The target is a Cupin 2 conserved barrel domain-containing protein from Actinomycetota.

Target sequence: MHVSTSDLPIKMNALGAVARHQGDFGTAFGTLAAEHLVLATGVDVAPLLAGLDDGLCFAPHWGYLIRGRVVVTYGDGSTEVCDAGQCVHWPAGHTVRVEDEAEIVMFSPAAEHHAVMNHMLGVLATIPA

Starting minibinder sequence: SEEKFQRALDTFRAQMIFIVLIFEATDDDKIKRFLYGNAVDKLELFREYVERYGRGDPRAKSLDAEFEAYVEALRRDVEERAAQ

All structures and outcomes below are computed predictions, and none has been measured in an experiment.

## Variant 1

Does the binder's Arg7Asn, Ile22Leu variant improve on the predicted binding of the starting design?

Result: Yes, and it becomes the running best. In the binder's first helix, Asn7 gives up arginine's salt bridge to target Glu101, so that pairing appears dispensable. Leu22 rests against target Pro47, Val123 and Ile127, as isoleucine did. These contacts do not explain the gain.

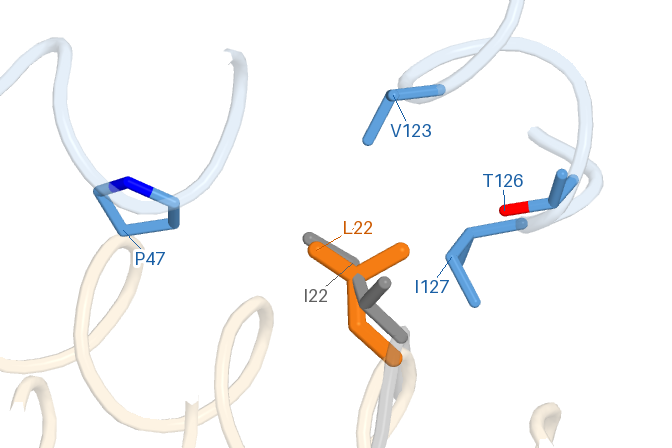
Ile22Leu, with the old side chain gray, the new one orange, and target Pro47, Val123, Thr126 and Ile127 blue. Here and below, any dashes link polar atoms that lie close in one sampled model; the text goes by what most predictions agree on, which may be fewer bonds.

## Variant 2

After Gln15Met, Leu35Pro and Leu45Pro, is the binder expected to bind more or less avidly?

Result: Far less avidly, with no reliable placement on the target. Methionine cannot reproduce the side-chain hydrogen bonding of binder Gln15, which reached the backbone of target Asp44. The prolines replace leucines that lay against target Pro47 and Arg97, and may also disrupt the binder's second helix.

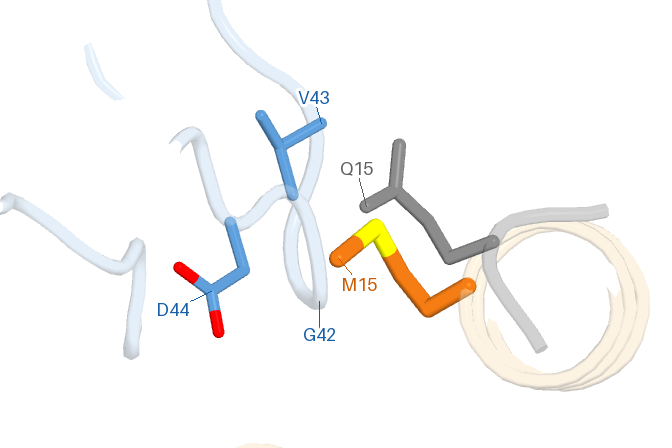
Gln15Met laid onto the earlier pose, beside target Gly42, Val43 and Asp44.

## Variant 3

Does the Gln15Tyr, Phe34His variant retain, exceed or fall short of the running best's predicted binding?

Result: It falls far short, and its bound position is uncertain. Tyrosine may be too bulky where binder Gln15 met target Val43 and Asp44. Histidine is smaller and more polar than the phenylalanine that covered target Ala46, Ala50 and Gly55. Either swap could be responsible.

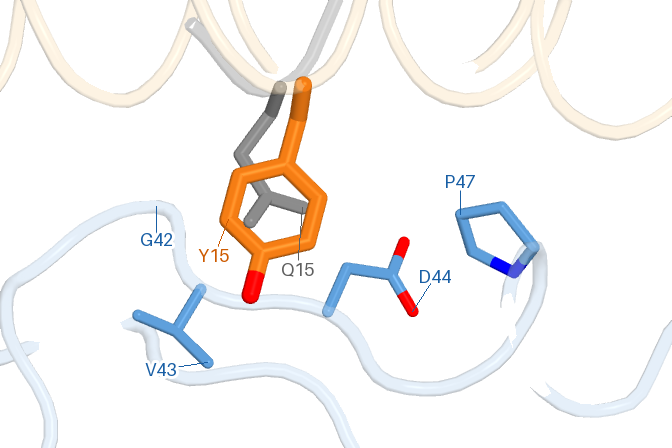
Gln15Tyr with target Gly42, Val43, Asp44 and Pro47.

## Variant 4

Is the Phe12Pro, Leu22His variant predicted to bind better than, worse than or the same as the running best?

Result: Far worse, and no dependable complex emerges. Proline removes the ring that lay on target Gly42 and may kink the binder's first helix. Histidine brings polarity to the nonpolar patch of target Pro47, Val123 and Ile127, probably a poor match.

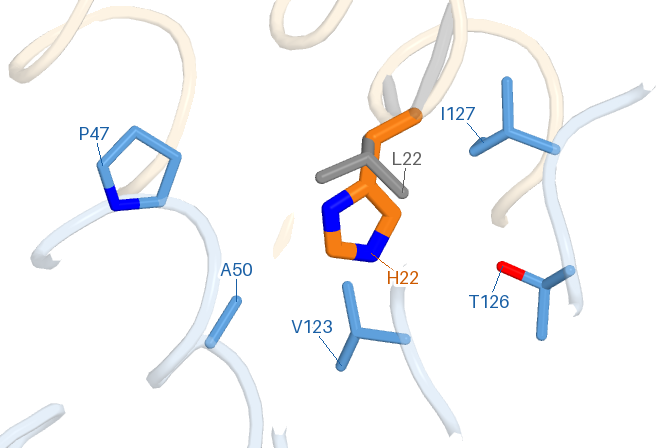
Leu22His among target Pro47, Ala50, Val123, Thr126 and Ile127.

## Variant 5

Claim: the Leu22Met, Ile31Thr variant is a better predicted binder than the running best. Agree or disagree?

Result: Disagree; it fares far worse and cannot be placed reliably. Flexible methionine may fit target Pro47, Val123 and Ile127 less snugly than leucine. Threonine reduces the nonpolar surface at binder position 31, although isoleucine there only grazed target Ala50 and Gly51. The cause remains unclear.

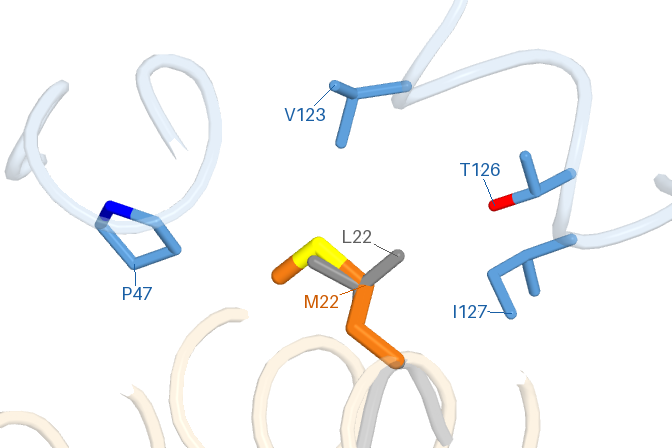
Leu22Met laid onto the earlier pose, near target Pro47, Val123, Thr126 and Ile127.

## Variant 6

Does the Leu21Lys, Lys42Met, Arg55Pro variant represent an improvement in predicted binding?

Result: Yes, and all three swaps carry forward. Binder Lys21 keeps leucine's contact with target Ile127, plausibly through its hydrocarbon stem. Binder Met42 loses lysine's hydrogen bond to the backbone of target Gly42 and merely skims the surface. Position 55, in a binder loop, has no lasting target contact before or after. Nothing here clearly accounts for the gain.

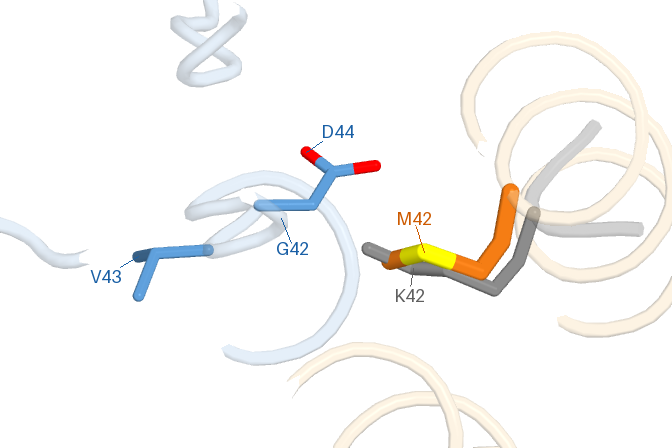
Lys42Met beside target Gly42, Val43 and Asp44.

## Variant 7

After Ile19Glu and Phe34Arg, is the binder expected to bind more or less avidly?

Result: Far less avidly. Binder Glu19 still meets target Pro47, but puts a negative charge near target Asp44, where repulsion is likely. Binder Arg34 hydrogen-bonds to the backbone of target Asp54 and stays against Gly55, yet abandons the ring's contacts with target Ala46, Leu49 and Ala50. Both changes may contribute.

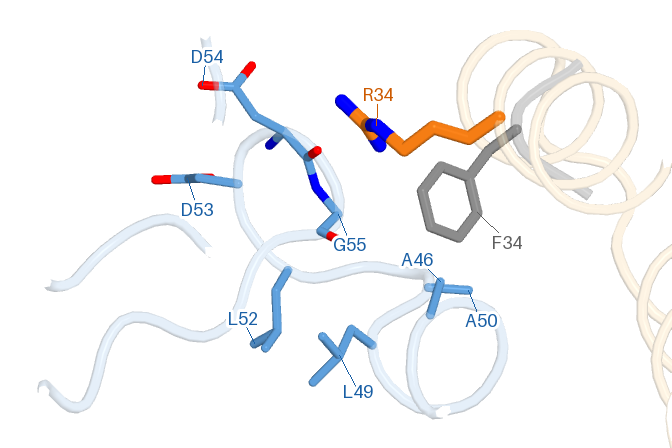
Phe34Arg with target Ala46, Leu49, Ala50, Asp54 and Gly55.

## Variant 8

Does the Leu35Ile, Met42Arg variant retain, exceed or fall short of the running best's predicted binding?

Result: It falls far short, even though binder Arg42 replaces methionine's faint contacts with a salt bridge to target Asp44 and a hydrogen bond to the Gly42 backbone. Binder Ile35 loses leucine's contact with target Pro47, and binder Thr11 leaves target Gly42. The lost packing may outweigh the polar gains.

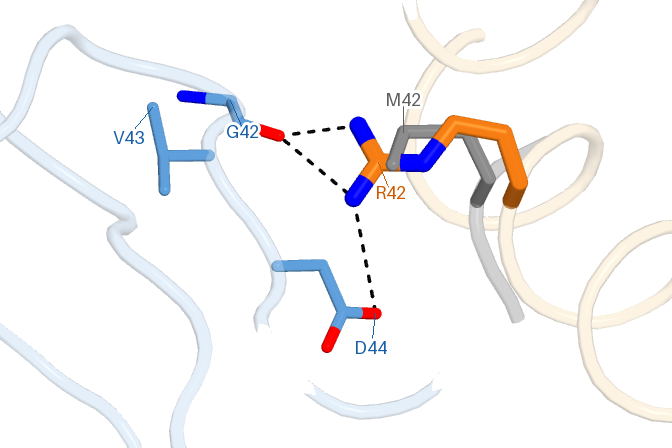
Met42Arg beside target Gly42, Val43 and Asp44.

## Variant 9

Is the Phe34Tyr, Tyr49Thr variant better, worse or the same as the running best in modelled binding?

Result: Better, and both swaps are kept. Binder Tyr34 preserves ring packing against target Ala46, Ala50 and Gly55, while adding hydrogen bonds to the Ala46 and Gly55 backbones. Binder Thr49 largely gives up tyrosine's contact with target Thr41. The hydroxyl of Tyr34 offers a plausible explanation, but neither swap is tested alone.

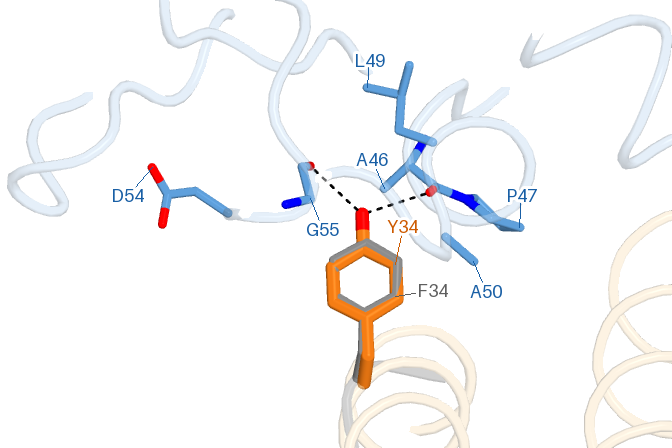
Phe34Tyr with target Ala46, Pro47, Leu49, Ala50, Asp54 and Gly55.

## Variant 10

Claim: the Ile31Val, Tyr34His variant is a better predicted binder than the running best. Agree or disagree?

Result: Disagree; it fares worse. Binder His34 loses both of tyrosine's hydrogen bonds and its packing partners, resting on target Asp54 instead. Binder Val31 scarcely reaches target Gly51, where isoleucine sat. Both replacements may be too short for this surface.

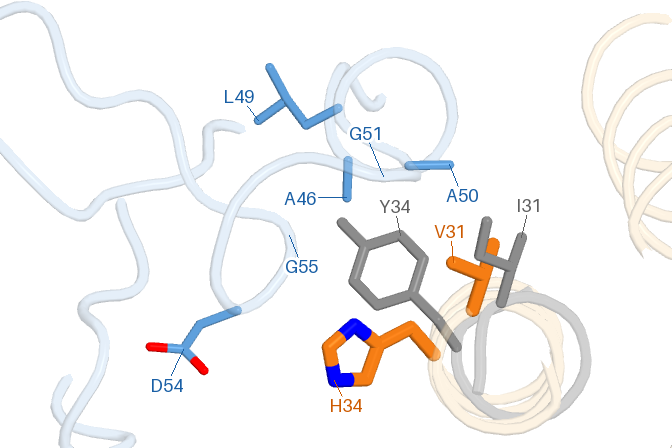
Tyr34His and Ile31Val near target Ala46, Ala50, Gly51, Asp54 and Gly55.

## Variant 11

Does the Lys21Val, Leu45Tyr variant represent an improvement in predicted binding?

Result: No, a large regression, with no trustworthy bound structure. Tyrosine may crowd target Gly42 and Arg97, which leucine contacted. Valine favors helices less than lysine does and may not reach target Ile127.

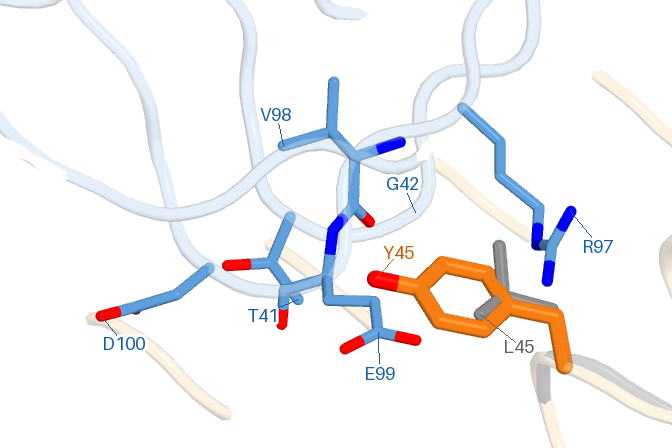
Leu45Tyr laid onto the earlier pose, near target Thr41, Gly42, Arg97 and Glu99.

## Variant 12

After Gln15Tyr, Lys21Ala and Tyr34Phe, is the binder expected to bind more or less avidly?

Result: Far less avidly, and its placement is unresolved. The swaps remove the amide bonded to target Gly42 and Asp44, the long side chain against target Ile127, and the hydroxyl bonded to target Ala46 and Gly55. Earlier designs tolerate binder Phe34, whereas Tyr15 also appears in the much poorer variant 3, making it a likelier suspect.

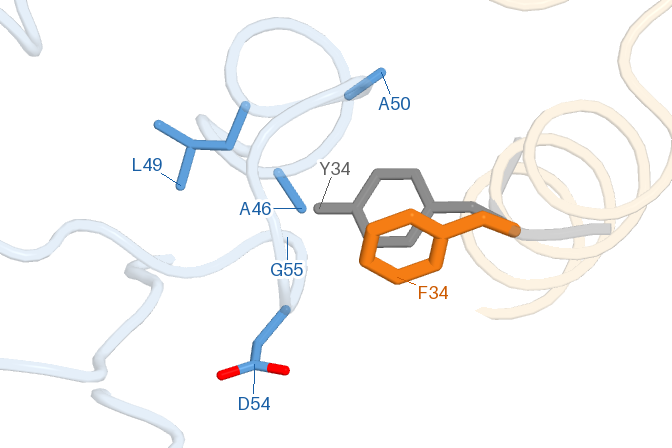
Tyr34Phe laid onto the earlier pose, with target Ala46, Leu49, Ala50, Asp54 and Gly55.

## Variant 13

Does the Leu45Ser, Ala65Val variant retain, exceed or fall short of the running best's predicted binding?

Result: It exceeds it and becomes the running best. Binder Ser45 only brushes target Arg97, whereas leucine pressed against both Gly42 and Arg97. Position 65, in the binder's third helix, makes no consistent target contact with either side chain. The gain is unexplained, but bulk at binder position 45 appears unnecessary.

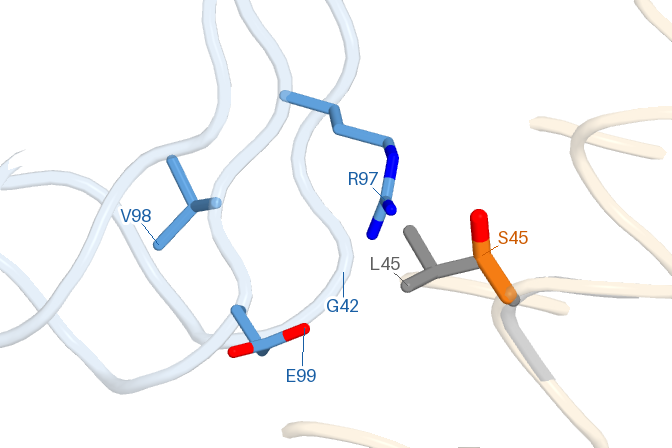
Leu45Ser near target Gly42, Arg97, Val98 and Glu99.

## Variant 14

Is the Asp10Ala, Gln15Asn variant better, worse or the same as the running best in modelled binding?

Result: Worse. Binder Asn15 keeps an amide but is one carbon shorter, and loses the hydrogen bonds to the backbone of target Gly42 and Asp44. Binder position 10 does not engage the target in either form, so reduced reach is the likelier cause, though it is not isolated.

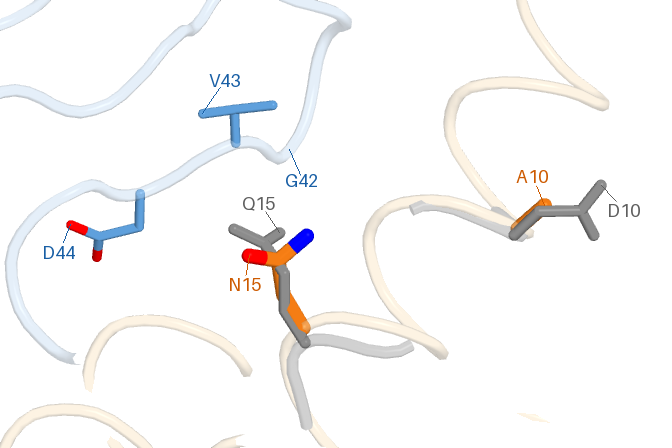
Gln15Asn and Asp10Ala with target Gly42, Val43 and Asp44.

## Variant 15

Claim: the Gln15His, Asn38Ser, Ser45Asn variant is a better predicted binder than the running best. Agree or disagree?

Result: Disagree; it fares worse. Binder His15 keeps the hydrogen bond to the backbone of target Asp44 but loses the one to Gly42. Binder Ser38 retains little of asparagine's packing against target Ala46 and Pro47. Binder Asn45 gains a hydrogen bond to target Arg97, which apparently does not compensate.

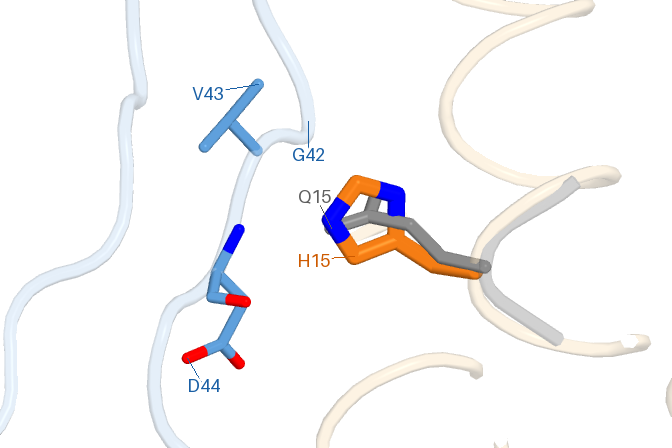
Gln15His beside target Gly42, Val43 and Asp44.

## Variant 16

Does the Phe12Glu, Lys21Leu, Ile31Asn variant represent an improvement in predicted binding?

Result: No, a large regression, without a credible docked arrangement. Binder Leu21 is tolerated in earlier designs, so suspicion falls on the other swaps. They replace nonpolar side chains covering target Gly42 and Gly51 with charged or polar ones that are probably costly to bury.

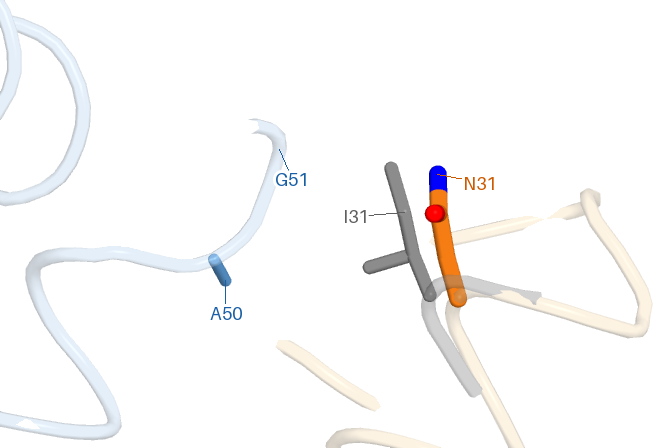
Ile31Asn laid onto the earlier pose, beside target Ala50 and Gly51.

## The overall best design

Variant 13 is the overall best, with far better predicted binding than the start. It carries Arg7Asn, Leu21Lys, Ile22Leu, Phe34Tyr, Lys42Met, Leu45Ser, Tyr49Thr, Arg55Pro and Ala65Val.

Final sequence: SEEKFQNALDTFRAQMIFIVKLFEATDDDKIKRYLYGNAVDMLESFRETVERYGPGDPRAKSLDVEFEAYVEALRRDVEERAAQ

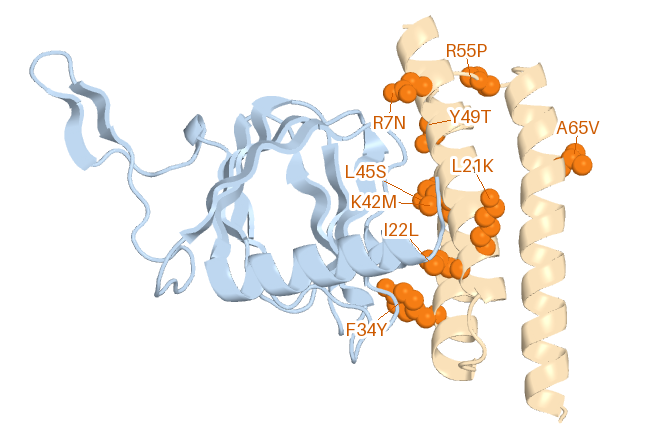
The whole final complex, with the target pale blue, the binder pale orange and side chains that differ from the start as orange spheres.

## What the target wants

Because swaps always come in groups, preferences at single positions are inferences. The predictions favor binder side chains that reach the target's backbone: Gln15 for hydrogen bonds to target Gly42 and Asp44, and Tyr34 for ring packing plus hydrogen bonds to target Ala46 and Gly55.

Around these, they favor nonpolar cover. Binder Phe18 and Leu22 share the patch at target Val123 and Ile127, while binder Phe12, Ile19 and Ile31 cover target Gly42, Pro47 and Gly51, respectively. At the binder's position 38, asparagine supplies further packing; position 21 accepts leucine or lysine, and position 45 can be small.

The predictions argue against replacing binder Gln15, putting histidine or arginine at position 34, making the nonpolar contacts polar, or introducing proline into the contacting helices. They also disfavor an acidic side chain near target Asp44, and new polar bonds that come at the expense of existing packing.